# A nanobody against a RelE/StbE family toxin

The target is a bacterial addiction module toxin of the RelE/StbE family. The site is a largely helical surface bordered by strand and loop residues.

Target sequence: MKYRVDMNKEVRKFLHTHPEVSAKFISALEQIAQNPFDNALDIKKLQGQSHKYRLRIGKYRLLYEIIDEQILIYAYKAQSRGDVYK

Starting nanobody (VHH): QVQLVESGGGLVQAGGSLRLSCTASGYISSISVMAWYRQAPGKERELVAAIYLERFTGYADSVKGRFTISRDNTKNTVSLQMDSLKPEDTAVYYCNARGVRRGTLDTLEFWGQGTQVTVSS

Predicted structure:
Amino acid sequence: MKYRVDMNKEVRKFLHTHPEVSAKFISALEQIAQNPFDNALDIKKLQGQSHKYRLRIGKYRLLYEIIDEQILIYAYKAQSRGDVYK
Amino acid sequence: QVQLVESGGGLVQAGGSLRLSCTASGYISSISVMAWYRQAPGKERELVAAIYLERFTGYADSVKGRFTISRDNTKNTVSLQMDSLKPEDTAVYYCNARGVRRGTLDTLEFWGQGTQVTVSS
Repeated sequence: MKYRVDMNKEVRKFLHTHPEVSAKFISALEQIAQNPFDNALDIKKLQGQSHKYRLRIGKYRLLYEIIDEQILIYAYKAQSRGDVYK
Repeated sequence: QVQLVESGGGLVQAGGSLRLSCTASGYISSISVMAWYRQAPGKERELVAAIYLERFTGYADSVKGRFTISRDNTKNTVSLQMDSLKPEDTAVYYCNARGVRRGTLDTLEFWGQGTQVTVSS
């Protein structure tokens, strides 16, 4: 069963302002939706948090969660990996 | 390969509307983002609108509320409805498609030839 993909306004704005990586993140989200756990992507589970993951592409990262009850991949944060905070 | 064919440009008076259309053919399953860019004389090409995953949209601040990007998946067509046009919208508008080459994270990028939009005062 293929998961649905959704994203908040922050991630949508990030994709729009970072065309250099947006196609890669969209392709990755589609791969995750097809097979959340058996893919060749650079993904790590966030320590101490249930069902939350980090996808890395180059210097950028995307945080998402898997919500099994809704068959949903939800992207909620995107940023340059080198950002300390903000 | 992906080919992009644009249509719908022209001359219109300020306050008017135009609808641009771009039809993609070829390896369209590799395309994950479709967008419209524009370039006015003496200016850099700028991203105007993009559509992601067939439904998530983004717009340049200068066109929000006036332009609407949409996609018809049955015809592999992306459109840009441009309302309340201003002379500042005068530019060549380019259809852009981006994807990822199968088995890698290398970006594939394709451009249309451009269509002129001229908005007279």

Numbering runs sequentially along each chain, without an antibody scheme. Every structure here is computer-generated, and every effect on binding is predicted from those structures rather than measured. Mutations are always in the nanobody, and each design is built on and compared with the current lead, initially the starting sequence.

## CDR2 and the flanking loops

S32T, A50R, Y52F and L105M together decrease predicted affinity. In CDR2, F52 still packs against the target's L15 and I26 but lacks the hydroxyl for tyrosine's hydrogen bond to the H16 backbone. T32 and M105 also lose hydrogen bonds, to target A23 and K24. R50 gains bonds to target L15 and S22, apparently without compensating.

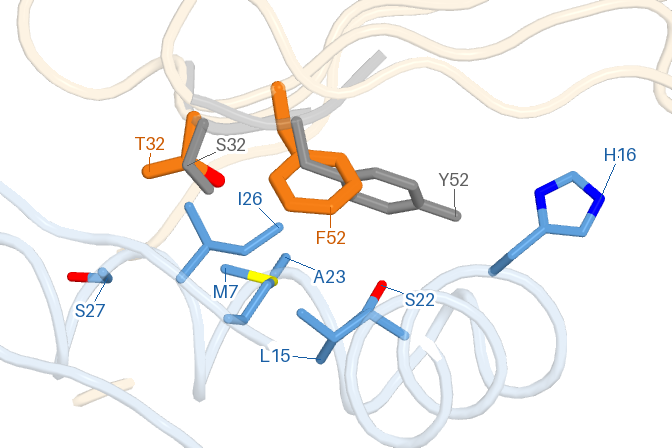
Y52F and S32T near target L15, H16, A23 and I26, with old side chains gray, new ones orange and target residues blue. Only one of the repeated predictions is pictured each time, with dashes for its possible hydrogen bonds; a bond that most other predictions lack is treated as absent in the text.

With S32R, G58E, Y59I and T107E, predicted affinity holds steady. R32 and I59 give up hydrogen bonds to target A23 and H16, while E58 settles against target R12 and H16. Gains and losses may cancel, and the starting sequence remains the current lead.

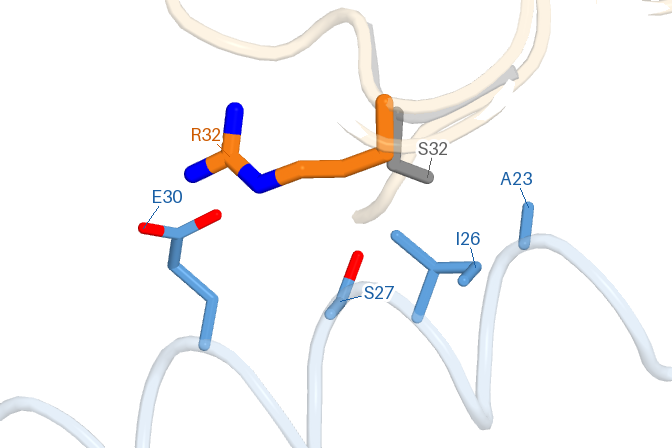
S32R beside target A23, I26, S27 and E30.

T107V, in CDR3, is expected neither to help nor to hurt. Threonine only grazes target K24, whereas the similarly sized, nonpolar valine packs against it, evidently to little effect.

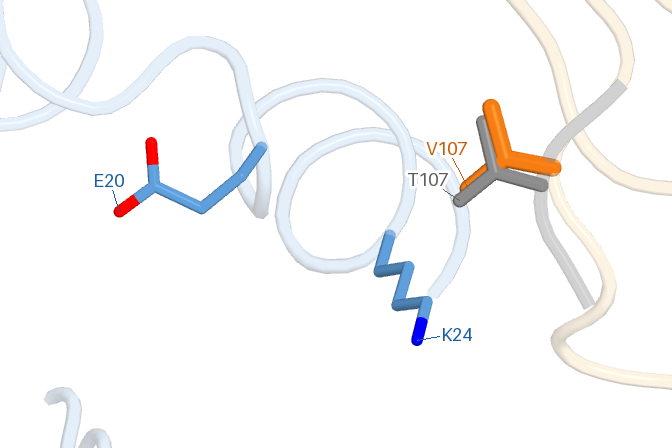
T107V beside target E20 and K24.

F56L leaves the nanobody about as likely to bind, by the model. Leucine keeps phenylalanine's packing on target D6 and M7 but no longer reaches R12, so an aromatic ring seems dispensable at this CDR2 position.

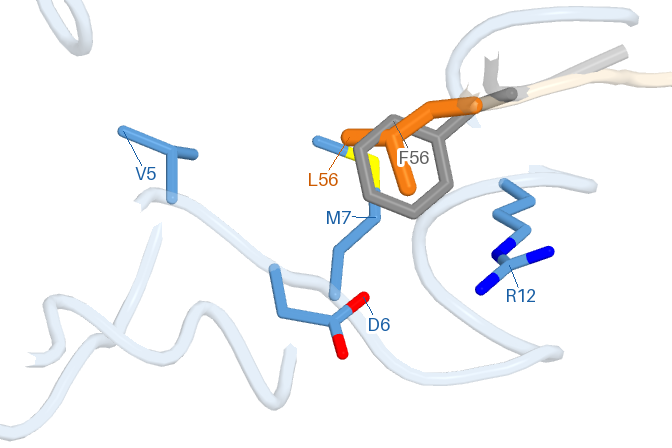
F56L with target V5, D6, M7 and R12.

G58S increases predicted affinity and becomes the current lead. Glycine hardly meets target H16, but serine packs against it and hydrogen-bonds to it. A short hydroxyl side chain plausibly suits the nearby polar imidazole, even though binder Y59 loses its own bond to H16.

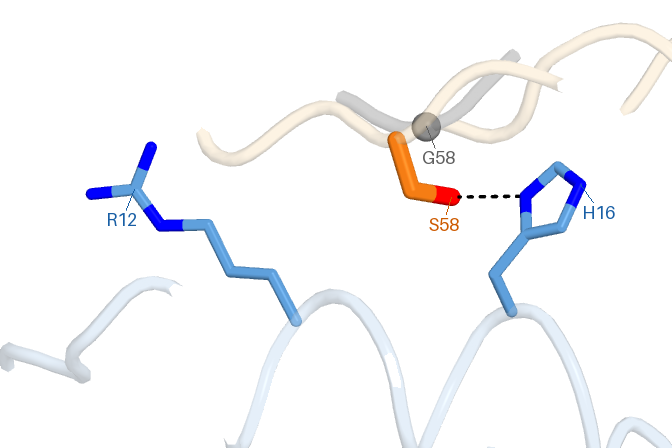
G58S beside target R12 and H16.

## The helical face and the strand beside it

Predicted affinity is essentially unchanged by V100T. In CDR3, threonine keeps valine's packing on target K24 and S27 and trades contact with A23 for a hydrogen bond to S27, apparently an even exchange.

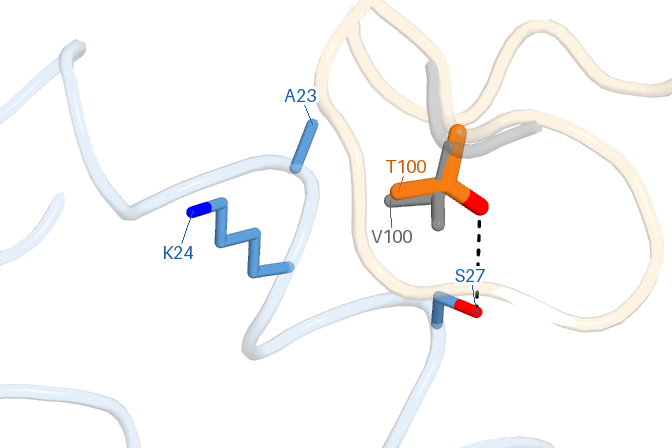
V100T against target A23, K24 and S27.

The combination of F56H, V100L and L105E is expected to hurt. H56 bonds to the target's V5 backbone but leaves R12, and L100 loses target A23. E105 drops leucine's backbone hydrogen bond to target K24 and forms no salt bridge in its place. Any of these could contribute.

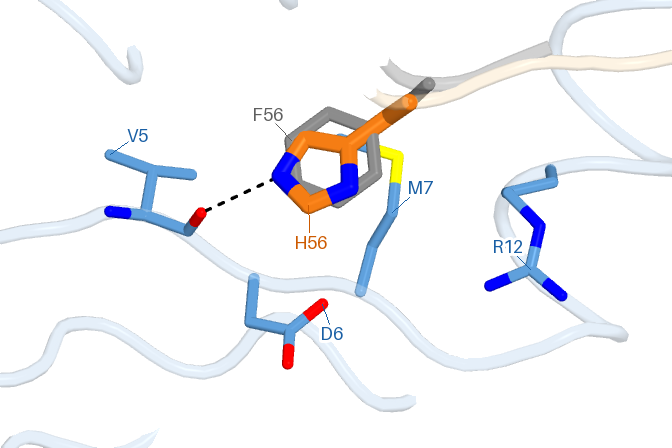
F56H with target V5, D6, M7 and R12.

T107V, now on the lead carrying S58, again makes no appreciable difference to predicted affinity. As before, valine turns a glancing contact with target K24 into packing.

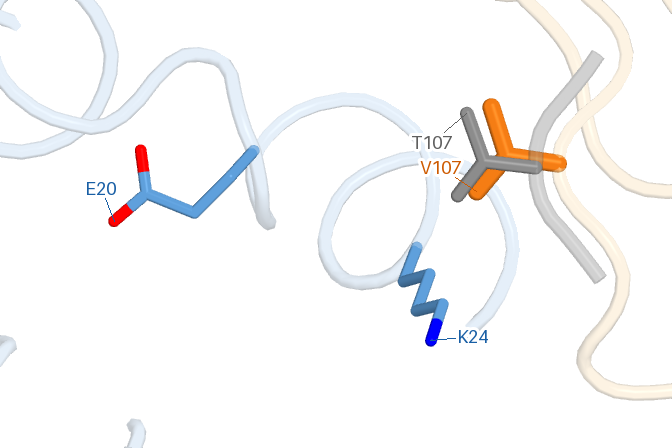
T107V near target E20 and K24.

## Around target H16 and K24

S58M makes the nanobody much less likely to bind, by the model. Methionine spreads across target R12, K13 and H16, but serine's hydrogen bond to H16 disappears, as does binder Y52's. Losing these polar links may outweigh the extra packing. Length alone is an unlikely cause, since glutamate was tolerated here alongside other mutations.

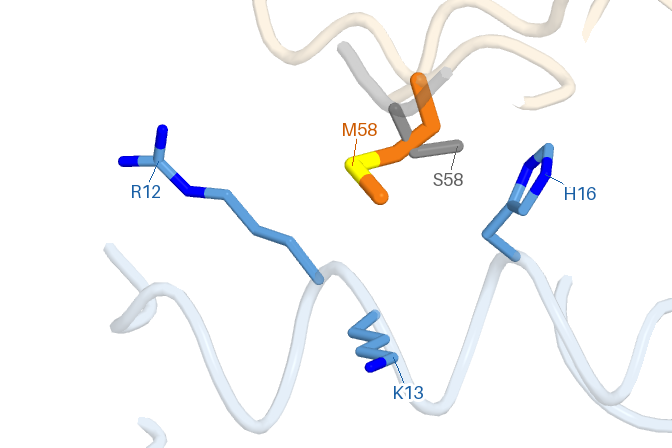
S58M against target R12, K13 and H16.

Predicted affinity falls sharply with S32G, Y52R, S58G and V100I. The model cannot place this nanobody reliably, so its contacts are unknown. Removing the serine that bonds to target H16 and putting a charge where tyrosine meets target L15 and I26 are both plausible causes.

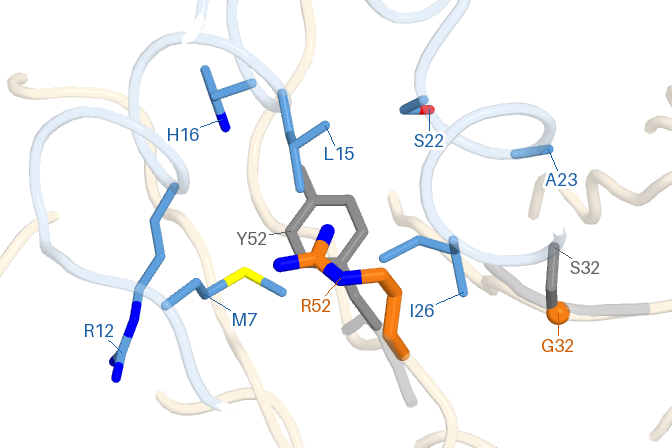
Y52R and S32G laid onto the earlier design's pose, near target L15, H16, A23 and I26.

T107I has a neutral predicted effect. Like valine, isoleucine packs on target K24 where threonine only brushes it, suggesting that more hydrophobic contact here offers little alone.

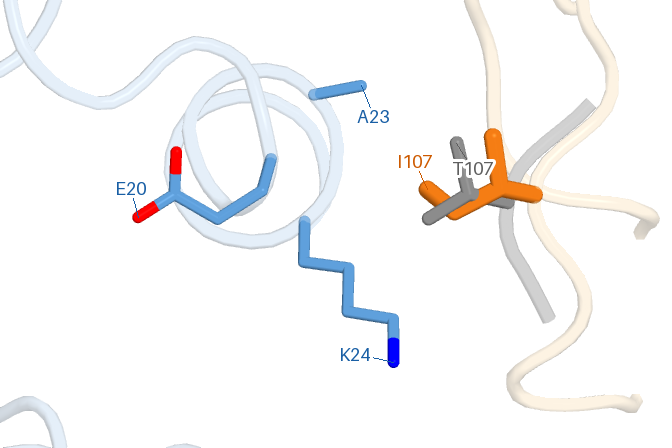
T107I beside target E20, A23 and K24.

Y52W is expected to hurt badly. Tryptophan retains target L15 and I26 and also reaches M7 and R12, yet loses the hydrogen bond to the H16 backbone. Together with the earlier replacements, this suggests that tyrosine's shape and hydroxyl matter more than added surface.

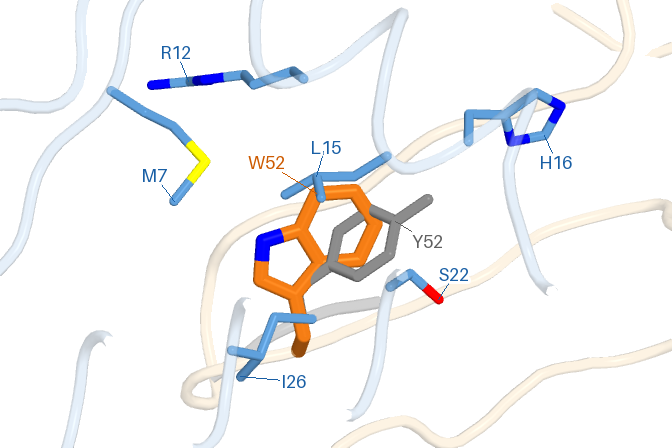
Y52W among target M7, R12, L15, H16 and I26.

## The interface rim and target A23

With E54G, G99Q and G103R, the nanobody is more likely to bind, by the model, and all three carry forward into the current lead. None of the new residues touches the target consistently, so their contacts do not explain the gain. Elsewhere, binder R98 adds a hydrogen bond to target S22, and both it and binder S32 pack on A23. The effect may be indirect, through loop shape or charge.

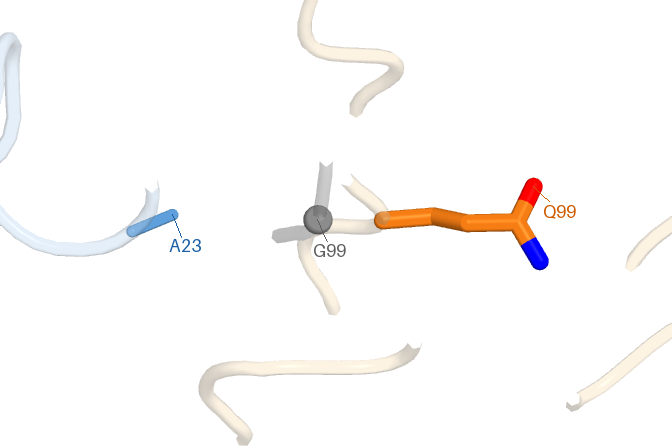
G99Q near target A23.

S32T, T57G, S58R and L105V bring a large decrease in predicted affinity. No dependable pose emerges, and no single mutation can be blamed. Arginine removes the hydroxyl that bonds to target H16, while the shorter valine may fall short of leucine's packing on target K24 and I57.

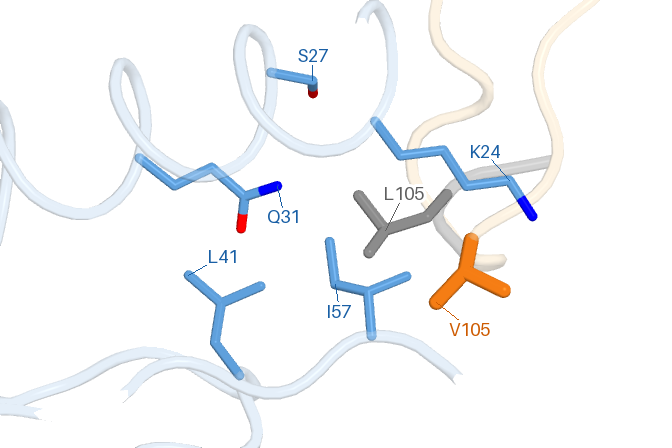
L105V laid onto the earlier design's pose, near target K24, L41 and I57.

V33I, in CDR1, decreases predicted affinity. Isoleucine extends valine's contact with target A23 to S22 and I26, but binder S32, F56 and R98 lose packing on target A23, V5 and P19, respectively. In this setting, the extra methylene may nudge the other contacts out of place.

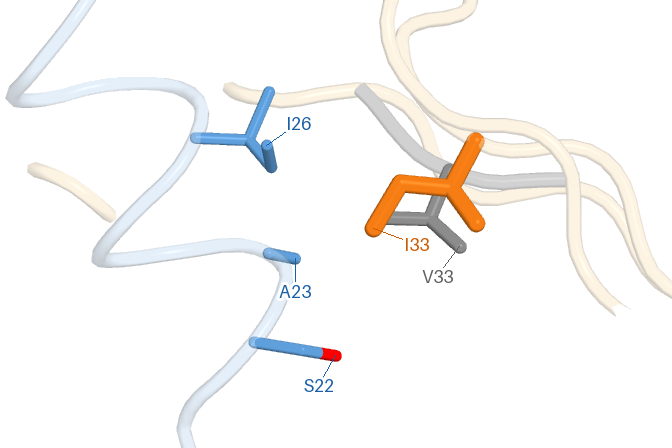
V33I against target S22, A23 and I26.

The set V33I, G54K, F56Y and R103G is expected to hurt. I33 reaches target I26, and Y56 keeps phenylalanine's packing while bonding to the target's V5 backbone. K54 makes no lasting contact, and G103 only skims target Q31. Binder S32 and T104 gain hydrogen bonds, but S32 loses its packing and binder R55 its bond to V5. The contacts single out no cause.

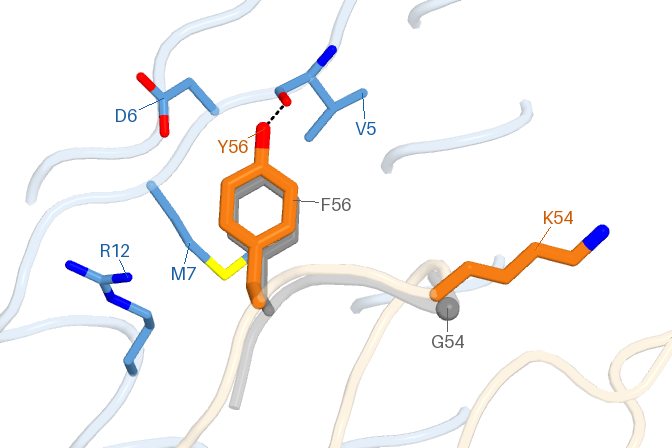
F56Y and G54K, shown with target V5, D6, M7 and R12.

V33I, V100T, T104S and T107V together increase predicted affinity, giving a new current lead. I33 packs on target A23 and I26, and V107 on A23 and K24. T100 gives up valine's packing on those last two residues but stays against target S27 and hydrogen-bonds to E30. The backbone of S104 bonds to target S27 and Q31, where threonine had no stable contact. Binder S32 and R101 add bonds to target E30 and S27.

On earlier leads, V33I alone was predicted to hurt, and V100T and T107V were neutral. T104S was never tested alone, so the gain belongs to the combination, which may seat CDR3 better along the helix.

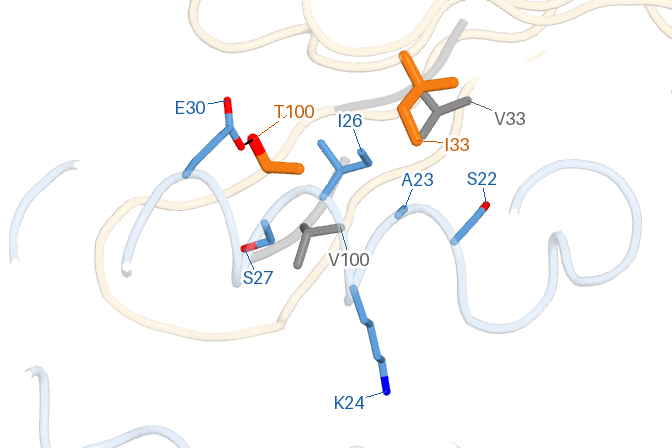
V100T and V33I with target A23, K24, I26, S27 and E30.

## What this target wants

That design is the best overall, with a confidently modelled interface and much higher predicted affinity than the start. It carries V33I, E54G, G58S, G99Q, V100T, G103R, T104S and T107V.

Final sequence: QVQLVESGGGLVQAGGSLRLSCTASGYISSISIMAWYRQAPGKERELVAAIYLGRFTSYADSVKGRFTISRDNTKNTVSLQMDSLKPEDTAVYYCNARQTRRRSLDVLEFWGQGTQVTVSS

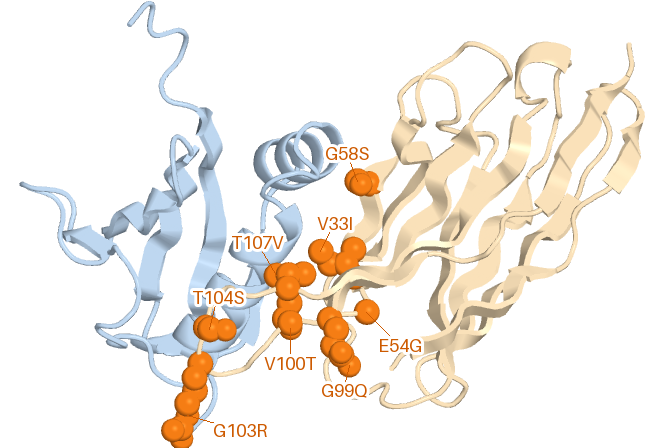
The whole final complex, with the target pale blue, the binder pale orange and side chains that differ from the start as orange spheres.

In CDR2, the predictions favor tyrosine at 52 over target L15 and I26, although its hydrogen bond to H16 is absent from the final model. They favor a small hydroxyl side chain at 58 facing target H16, with serine the only substitution predicted to help alone. Binder L53 and F56 cover the target strand around V5, and leucine is tolerated at 56.

In CDR3, the favored design has R98 bonding to target P19 and S22, T100 and nearby backbone groups bonding to S27, E30 and Q31, and hydrophobic L105 against K24, A28, L41 and I57. Position 107 is permissive, while isoleucine at CDR1 position 33 is favored only alongside the accompanying CDR3 mutations.

The predictions argue against tryptophan at 52, methionine at 58 and, more generally, gaining packing at the expense of hydrogen bonds to target H16.